Interviewer: The nanobody covers a patch of helices and adjoining loops on an HTH iclR-type domain-containing protein from Caulobacteraceae.

The target sequence is: MSVGDQALEPNEKIAAIVTAELLLRIACSMNKEFGADYNGFIVYLTILATGVGRVFRADGFDPSVDPDLVGLVNAQGISRAGVSRTTGIPKETVRRKVEDLIARGLVRESSKDGSLKPNFEAPAPNFTDHIARNTISIRRFAHELRRHAGMEF

The starting nanobody is: QVQLQESGGGLVQPGGSLRLSCAASGRTSSLGMMGWFRQAPGKGREFVASINGLNGIKDYTDSVKGRFTISRDNAKNTMYLQMNNLKPEDTATYYCARSYGYYLDRNESLYDHWGQGTQVTVSS

This is the structural model for those sequences.
Amino acid sequence: MSVGDQALEPNEKIAAIVTAELLLRIACSMNKEFGADYNGFIVYLTILATGVGRVFRADGFDPSVDPDLVGLVNAQGISRAGVSRTTGIPKETVRRKVEDLIARGLVRESSKDGSLKPNFEAPAPNFTDHIARNTISIRRFAHELRRHAGMEF
Amino acid sequence: QVQLQESGGGLVQPGGSLRLSCAASGRTSSLGMMGWFRQAPGKGREFVASINGLNGIKDYTDSVKGRFTISRDNAKNTMYLQMNNLKPEDTATYYCARSYGYYLDRNESLYDHWGQGTQVTVSS
């Protein structure tokens, strides 16, 4: 995964390998909910990230306060075309995945403008378990970057 | 804190060209989406173009397709809008915008940082 235009240093190459391991752990942890439907998973994550992002960008955000994500995440949605442009997934594929996510109760569609939002009022089964596993994976990732790539955080 | 500064606007005759620049300063490594919006006198702000920081996918409003090209130079932390074959209806204040997220949508509410604007006037 290259976002830059320069040759990679050796520690950056190692970090890419460690990053691939993180991605694998996250992908495998979601198999119970999404199986091998990685497009469905990525579509869902895009909708989730749009909704959650307003919480972190709000004036006066305080990470020591316990956020009620259900009430806060429903402020802004993304269009189907926006999901397609964000991810590169073809628009017709996005349409079908969104239909499935709505049917499963994971995503809601706004009656005002058709924008898509996560539905935290009816969260996916094992939502707490997924958060816990991802937190462990993130901590392991940070440790591996420090140990194997010499990165400090 | 991110600051955005547009430049390159001006007065141009129909059919002419301009290149707008949007330089970002401050901490910009967390910003993934960049876009251009415009506002004509007495009108609301409307989407013009955007570029996805992750996959390079570009989006344009229909009225500028084929005439405008969005691009970026990551080394200079700068976004550009090349505007060719300009028409009087392109007259507007042009704003650059960036978001914390990596999601590409035309909804201006999803953009977190805005420049002060640069005027483009197309008249004979």

With both chains numbered sequentially, without an antibody scheme, what meets what?

Designer: The nanobody's CDR3 lies across target T50, R57, the loop from Q76 to S79, and helical R85 and T86, which CDR2 also reaches. All structures and binding effects here are computed, and none is an experimental measurement.

Interviewer: What does Y103N do in CDR3?

Designer: Predicted affinity is lower. The tyrosine rests against target T50 and T86, and with asparagine the binder cannot be placed reliably. A small amide probably cannot replace a broad ring against those threonines.

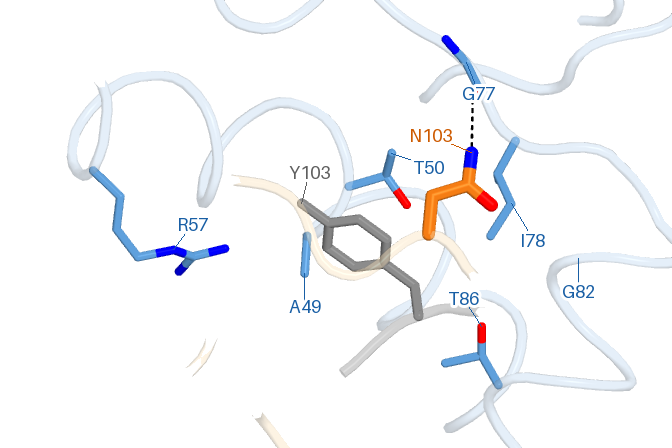
Y103N near target T50 and T86, with the old side chain gray, the new one orange and target residues blue. In every panel, a dashed line is a polar contact in that particular model; a bond that most other predictions lack is treated as absent in the text.

Interviewer: And N52F in CDR2 with Y102G in CDR3?

Designer: The pair scores below the starting design. Both original residues only graze target T86, and the variant's pose is uncertain. Added bulk at 52 or a looser loop at 102 could be responsible.

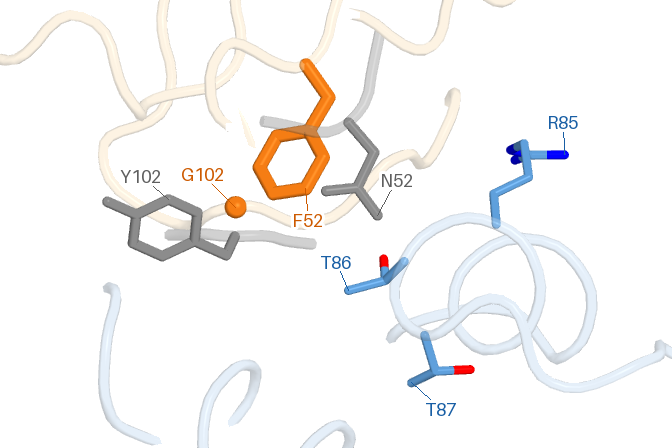
N52F and Y102G beside target R85, T86 and T87.

Interviewer: What about D112V, in CDR3?

Designer: The predicted effect is negative. The aspartate has no consistent target partner, so contacts don't explain why the pose becomes unreliable. Its charge may suit the nearby target arginines.

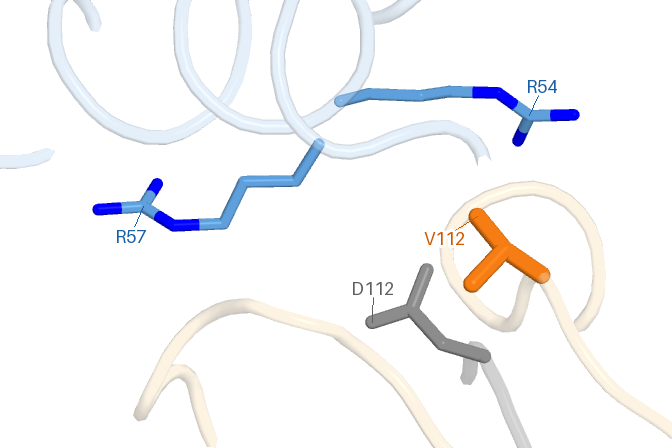
D112V with target R54 and R57.

Interviewer: How does S30D in CDR1 fare?

Designer: It is predicted to boost binding and becomes the current lead. Neither serine nor aspartate steadily touches the target, and binder D105 loses its contact with target G82, so the contacts leave the gain unexplained.

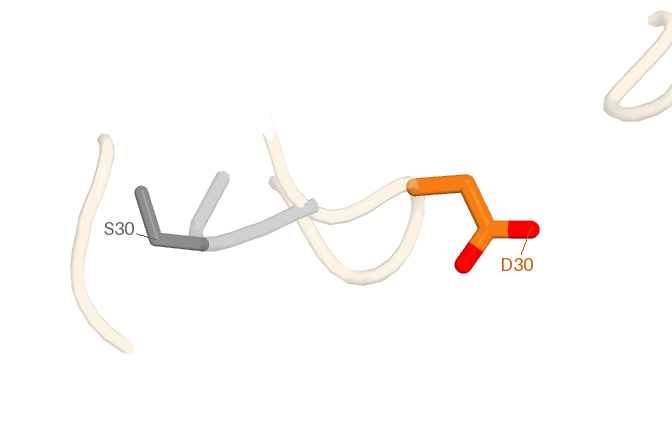
S30D, with the old binder laid onto the new pose and no target residue close enough to draw.

Interviewer: With D30 in place, what about I57N in CDR2 and L110Y in CDR3?

Designer: Predicted affinity is far lower, with no dependable pose. In the current lead, the isoleucine brushes target R85 and G88, while the leucine nestles against target T50, Q76 and I78. Both mutations add polar groups, which may be costly to bury.

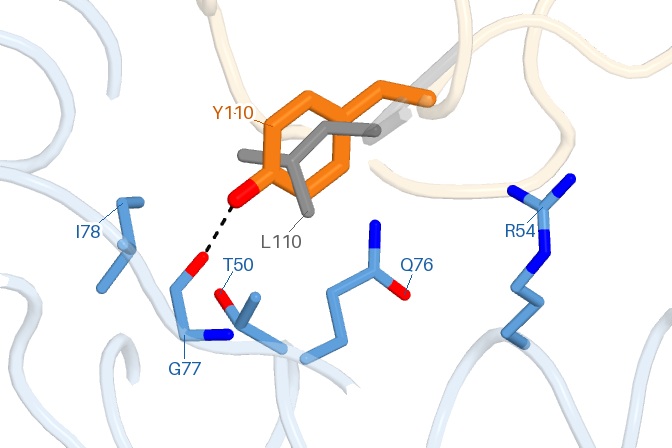
L110Y among target T50, Q76, G77 and I78.

Interviewer: D59F in CDR2 with Y100D in CDR3?

Designer: That variant scores far below the current lead, and its placement is unresolved. It gives up binder D59's salt bridge to target R85 and binder Y100's ring against target R57. Either loss could matter.

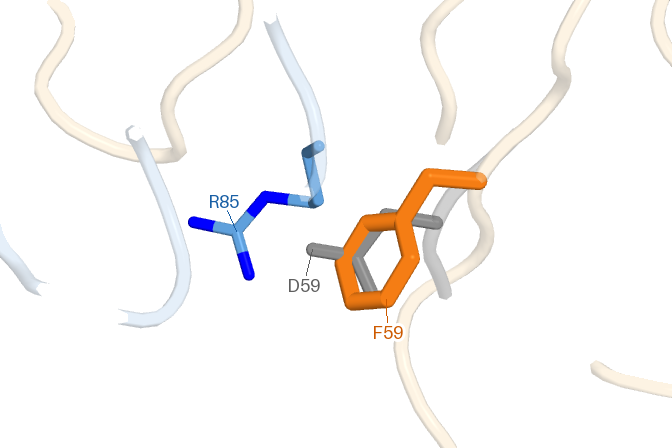
D59F next to target R85.

Interviewer: Suppose D59W comes with L110Q.

Designer: The predicted effect is strongly negative, again without a trustworthy pose. Tryptophan cannot form the salt bridge to target R85, and glutamine is probably a poorer partner than leucine for target T50 and I78.

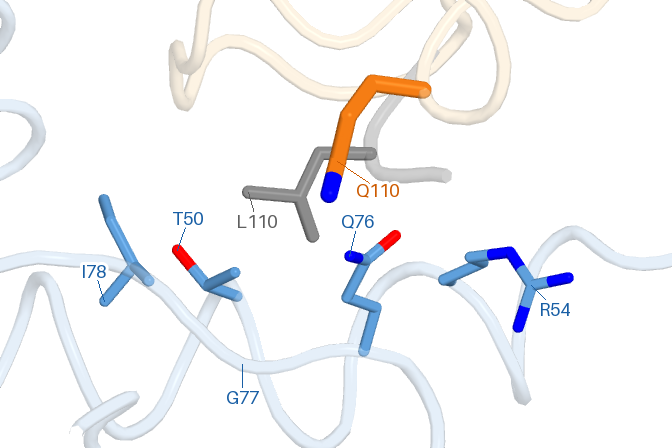
L110Q facing target T50, Q76 and I78.

Interviewer: What happens with Y102F and L110F, both in CDR3?

Designer: Predicted affinity is higher, and both are carried forward. Binder F102 settles against target T86, which the tyrosine only skimmed. Binder F110 keeps the leucine's partners and adds target G77. Elsewhere, binder Y100 gains target G53 and R54, and binder S109 hydrogen-bonds to target Q76, although a salt bridge that binder D112 had acquired with target R54 disappears. Nonpolar rings seem to seat the loop more snugly, but neither mutation can be credited alone.

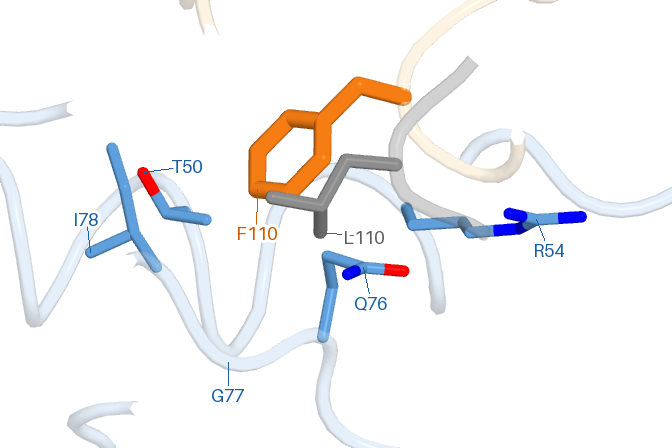
L110F with target T50, Q76, G77 and I78.

Interviewer: Staying in CDR3, D105Q and S109P?

Designer: They are predicted to diminish binding sharply, and no clear pose emerges. Binder D105 hydrogen-bonds to target S79, including its backbone, while binder S109 bonds to target Q76 and, through backbone, to R54. Glutamine is longer and uncharged, and proline lacks both a hydroxyl and a backbone NH, so both anchors may suffer.

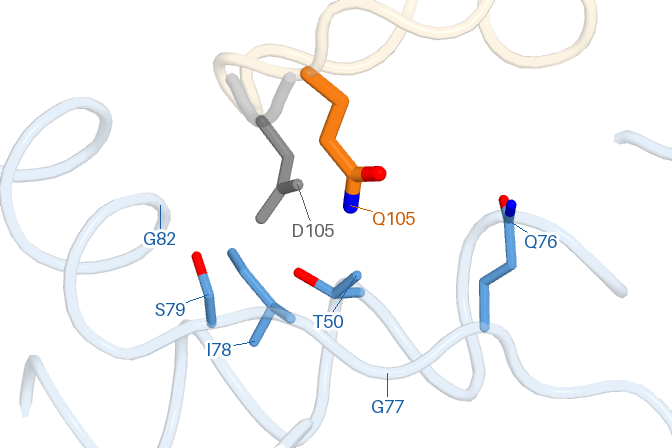
D105Q near target I78, S79 and G82.

Interviewer: What if D30S restores the original serine, alongside F110Y?

Designer: Predicted affinity is much lower, and the pose is uncertain. Binder D30 has no steady contact, but the reversal undoes an earlier gain. Tyrosine also brings a hydroxyl to where phenylalanine meets target T50 and Q76 to I78, possibly crowding that spot.

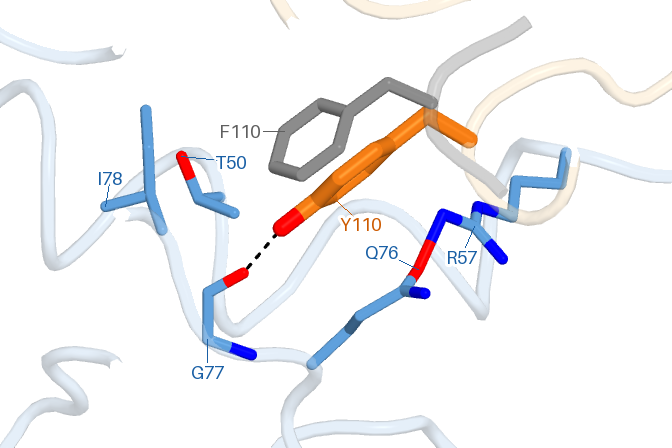
F110Y beside target T50, Q76, G77 and I78.

Interviewer: How about Y103L with D105N?

Designer: This scores well below the current lead, with no settled placement. The ring lying against target A49 and T50 is gone. Asparagine keeps aspartate's shape but swaps an acceptor oxygen for a donor group, which may upset the bonds to target S79.

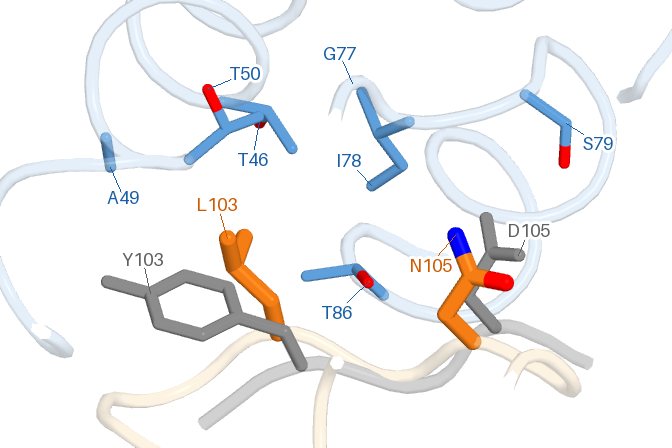
Y103L and D105N near target A49, T50 and S79.

Interviewer: And Y100F with D105S?

Designer: The predicted effect is large and negative, and the binder's position is unclear. Binder Y100 leans on target G53, R54 and R57 and hydrogen-bonds to the backbone of target T50, presumably through the hydroxyl that phenylalanine lacks. Serine at 105 may also be too short to reach target S79.

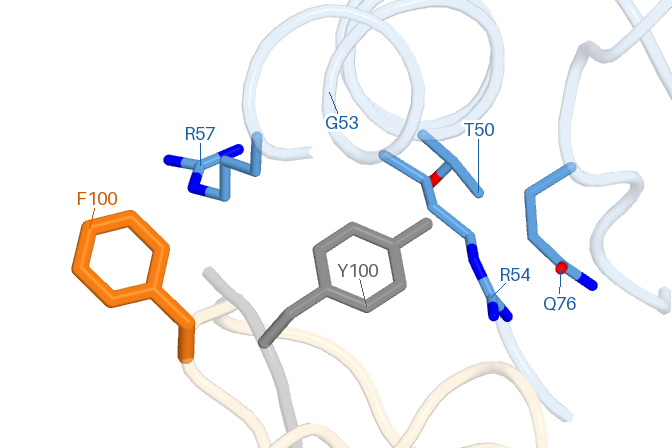
Y100F, with the variant laid onto the earlier design's pose, near target T50, G53, R54 and R57.

Interviewer: What do I57Q and F102N do?

Designer: Predicted affinity falls far below the current lead's. Isoleucine sits against target R85, whereas glutamine only brushes S84, R85 and G88. Asparagine hardly reaches target T86, and binder Y100 loses target G53 and R54. Both positions seem to prefer nonpolar surface.

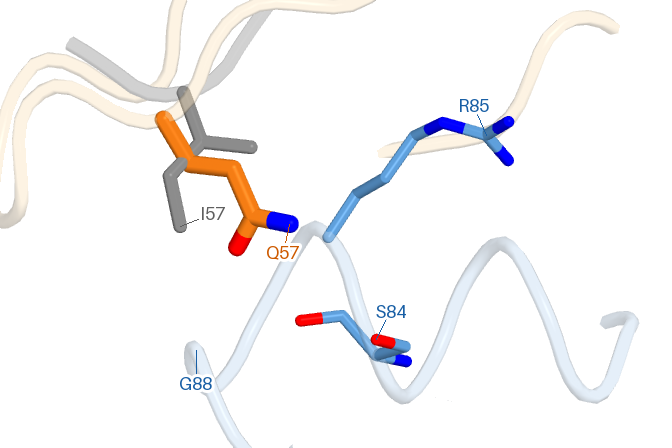
I57Q with target S84, R85 and G88.

Interviewer: K58T in CDR2, with F110Q?

Designer: The pair is predicted to diminish binding. Neither residue at 58 has a steady contact. Glutamine at 110 keeps target Q76 and hydrogen-bonds to G77's backbone, but lets go of T50 and I78. Binder N52 also loses its bonds to the backbone of target R85 and T86, and binder Y100 loses target R54. One new hydrogen bond apparently cannot repay all that.

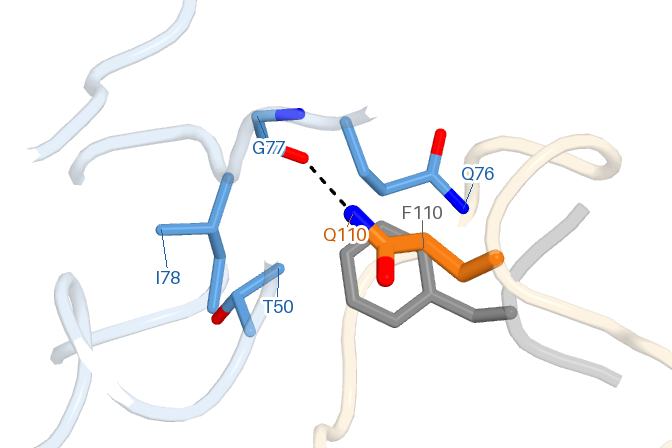
F110Q among target T50, Q76, G77 and I78.

Interviewer: S109P together with F110S?

Designer: It scores far below the current lead. Both new residues merely graze target R54 and Q76, so the hydrogen bonds at 109 and the ring's packing vanish together. Binder Y100 also slips off target G53 and R54, suggesting these CDR3 contacts support one another.

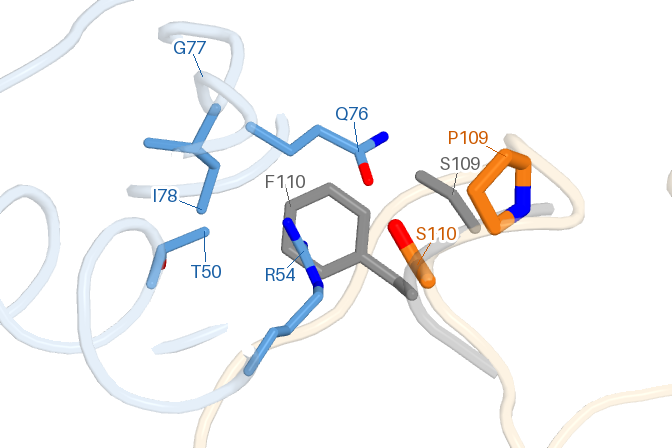
F110S and S109P near target R54, Q76 and I78.

Interviewer: What about D59Q and S109A?

Designer: Predicted affinity is far lower. Glutamine still lies against target R85 but forms no salt bridge. Alanine keeps the backbone bond to target R54 but loses the bond to Q76. Touching the target seems insufficient without those polar links, though their shares can't be separated.

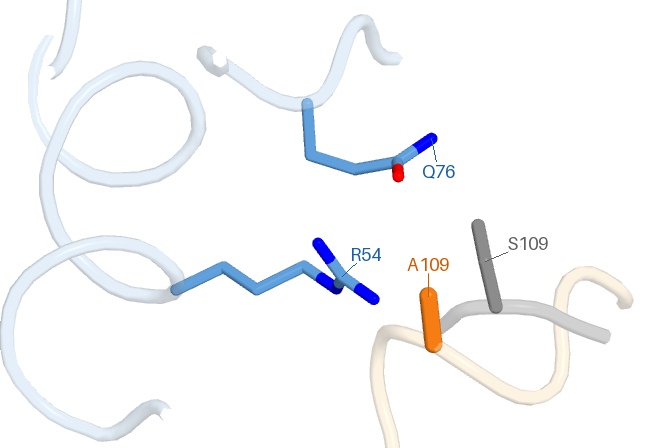
S109A beside target R54 and Q76.

Interviewer: And M33T in CDR1 with L104Q in CDR3?

Designer: The predicted effect is positive, and both are kept. Neither residue at 33 steadily contacts the target. Glutamine at 104 retains the backbone bond to target T86 and adds contact with R85, where a long polar chain plausibly suits the arginine. Binder N55 gains bonds to the backbone of target R85 and T86, and binder D105 regains target G82, while binder Y100 loses target G53. Either mutation could be behind the gain.

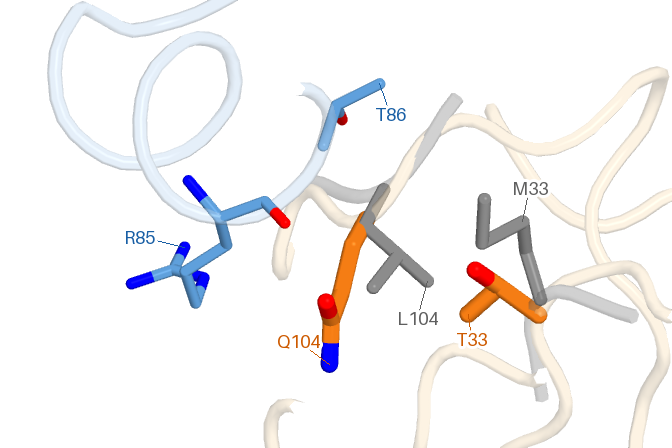
L104Q and M33T with target R85 and T86.

Interviewer: Which design is best overall?

Designer: That one, carrying S30D, M33T, Y102F, L104Q and L110F. Its predicted affinity is far higher than the starting design's, and its modelled interface is moderately confident.

Its sequence is: QVQLQESGGGLVQPGGSLRLSCAASGRTSDLGTMGWFRQAPGKGREFVASINGLNGIKDYTDSVKGRFTISRDNAKNTMYLQMNNLKPEDTATYYCARSYGFYQDRNESFYDHWGQGTQVTVSS

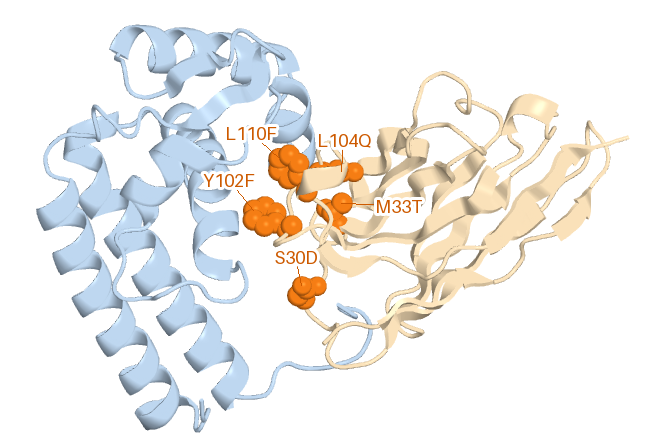
The whole final complex, with the target pale blue, the binder pale orange and side chains that differ from the start as orange spheres.

Interviewer: So what does this target want from a binder?

Designer: Around target R85 and T86, the predictions favor aspartate at binder 59 for the salt bridge, asparagines at 52 and 55 for bonds to the backbone, and I57, F102 and Q104 for close packing. At the target loop, they favor binder D105 bonding to S79, S109 bonding to Q76, and F110 covering Q76 to I78 along with T50. Tyrosines at binder 100 and 103 suit the helix bearing target A49 and R54, and binder D30 is favored for reasons the contacts don't reveal.

They disfavor polar side chains at binder 57 and 110, small ones at 102, proline at 109, and replacing Y103, D59, D105 or D112. Most of those warnings come from paired mutations, so only Y103N and D112V are individually shown to lower predicted affinity.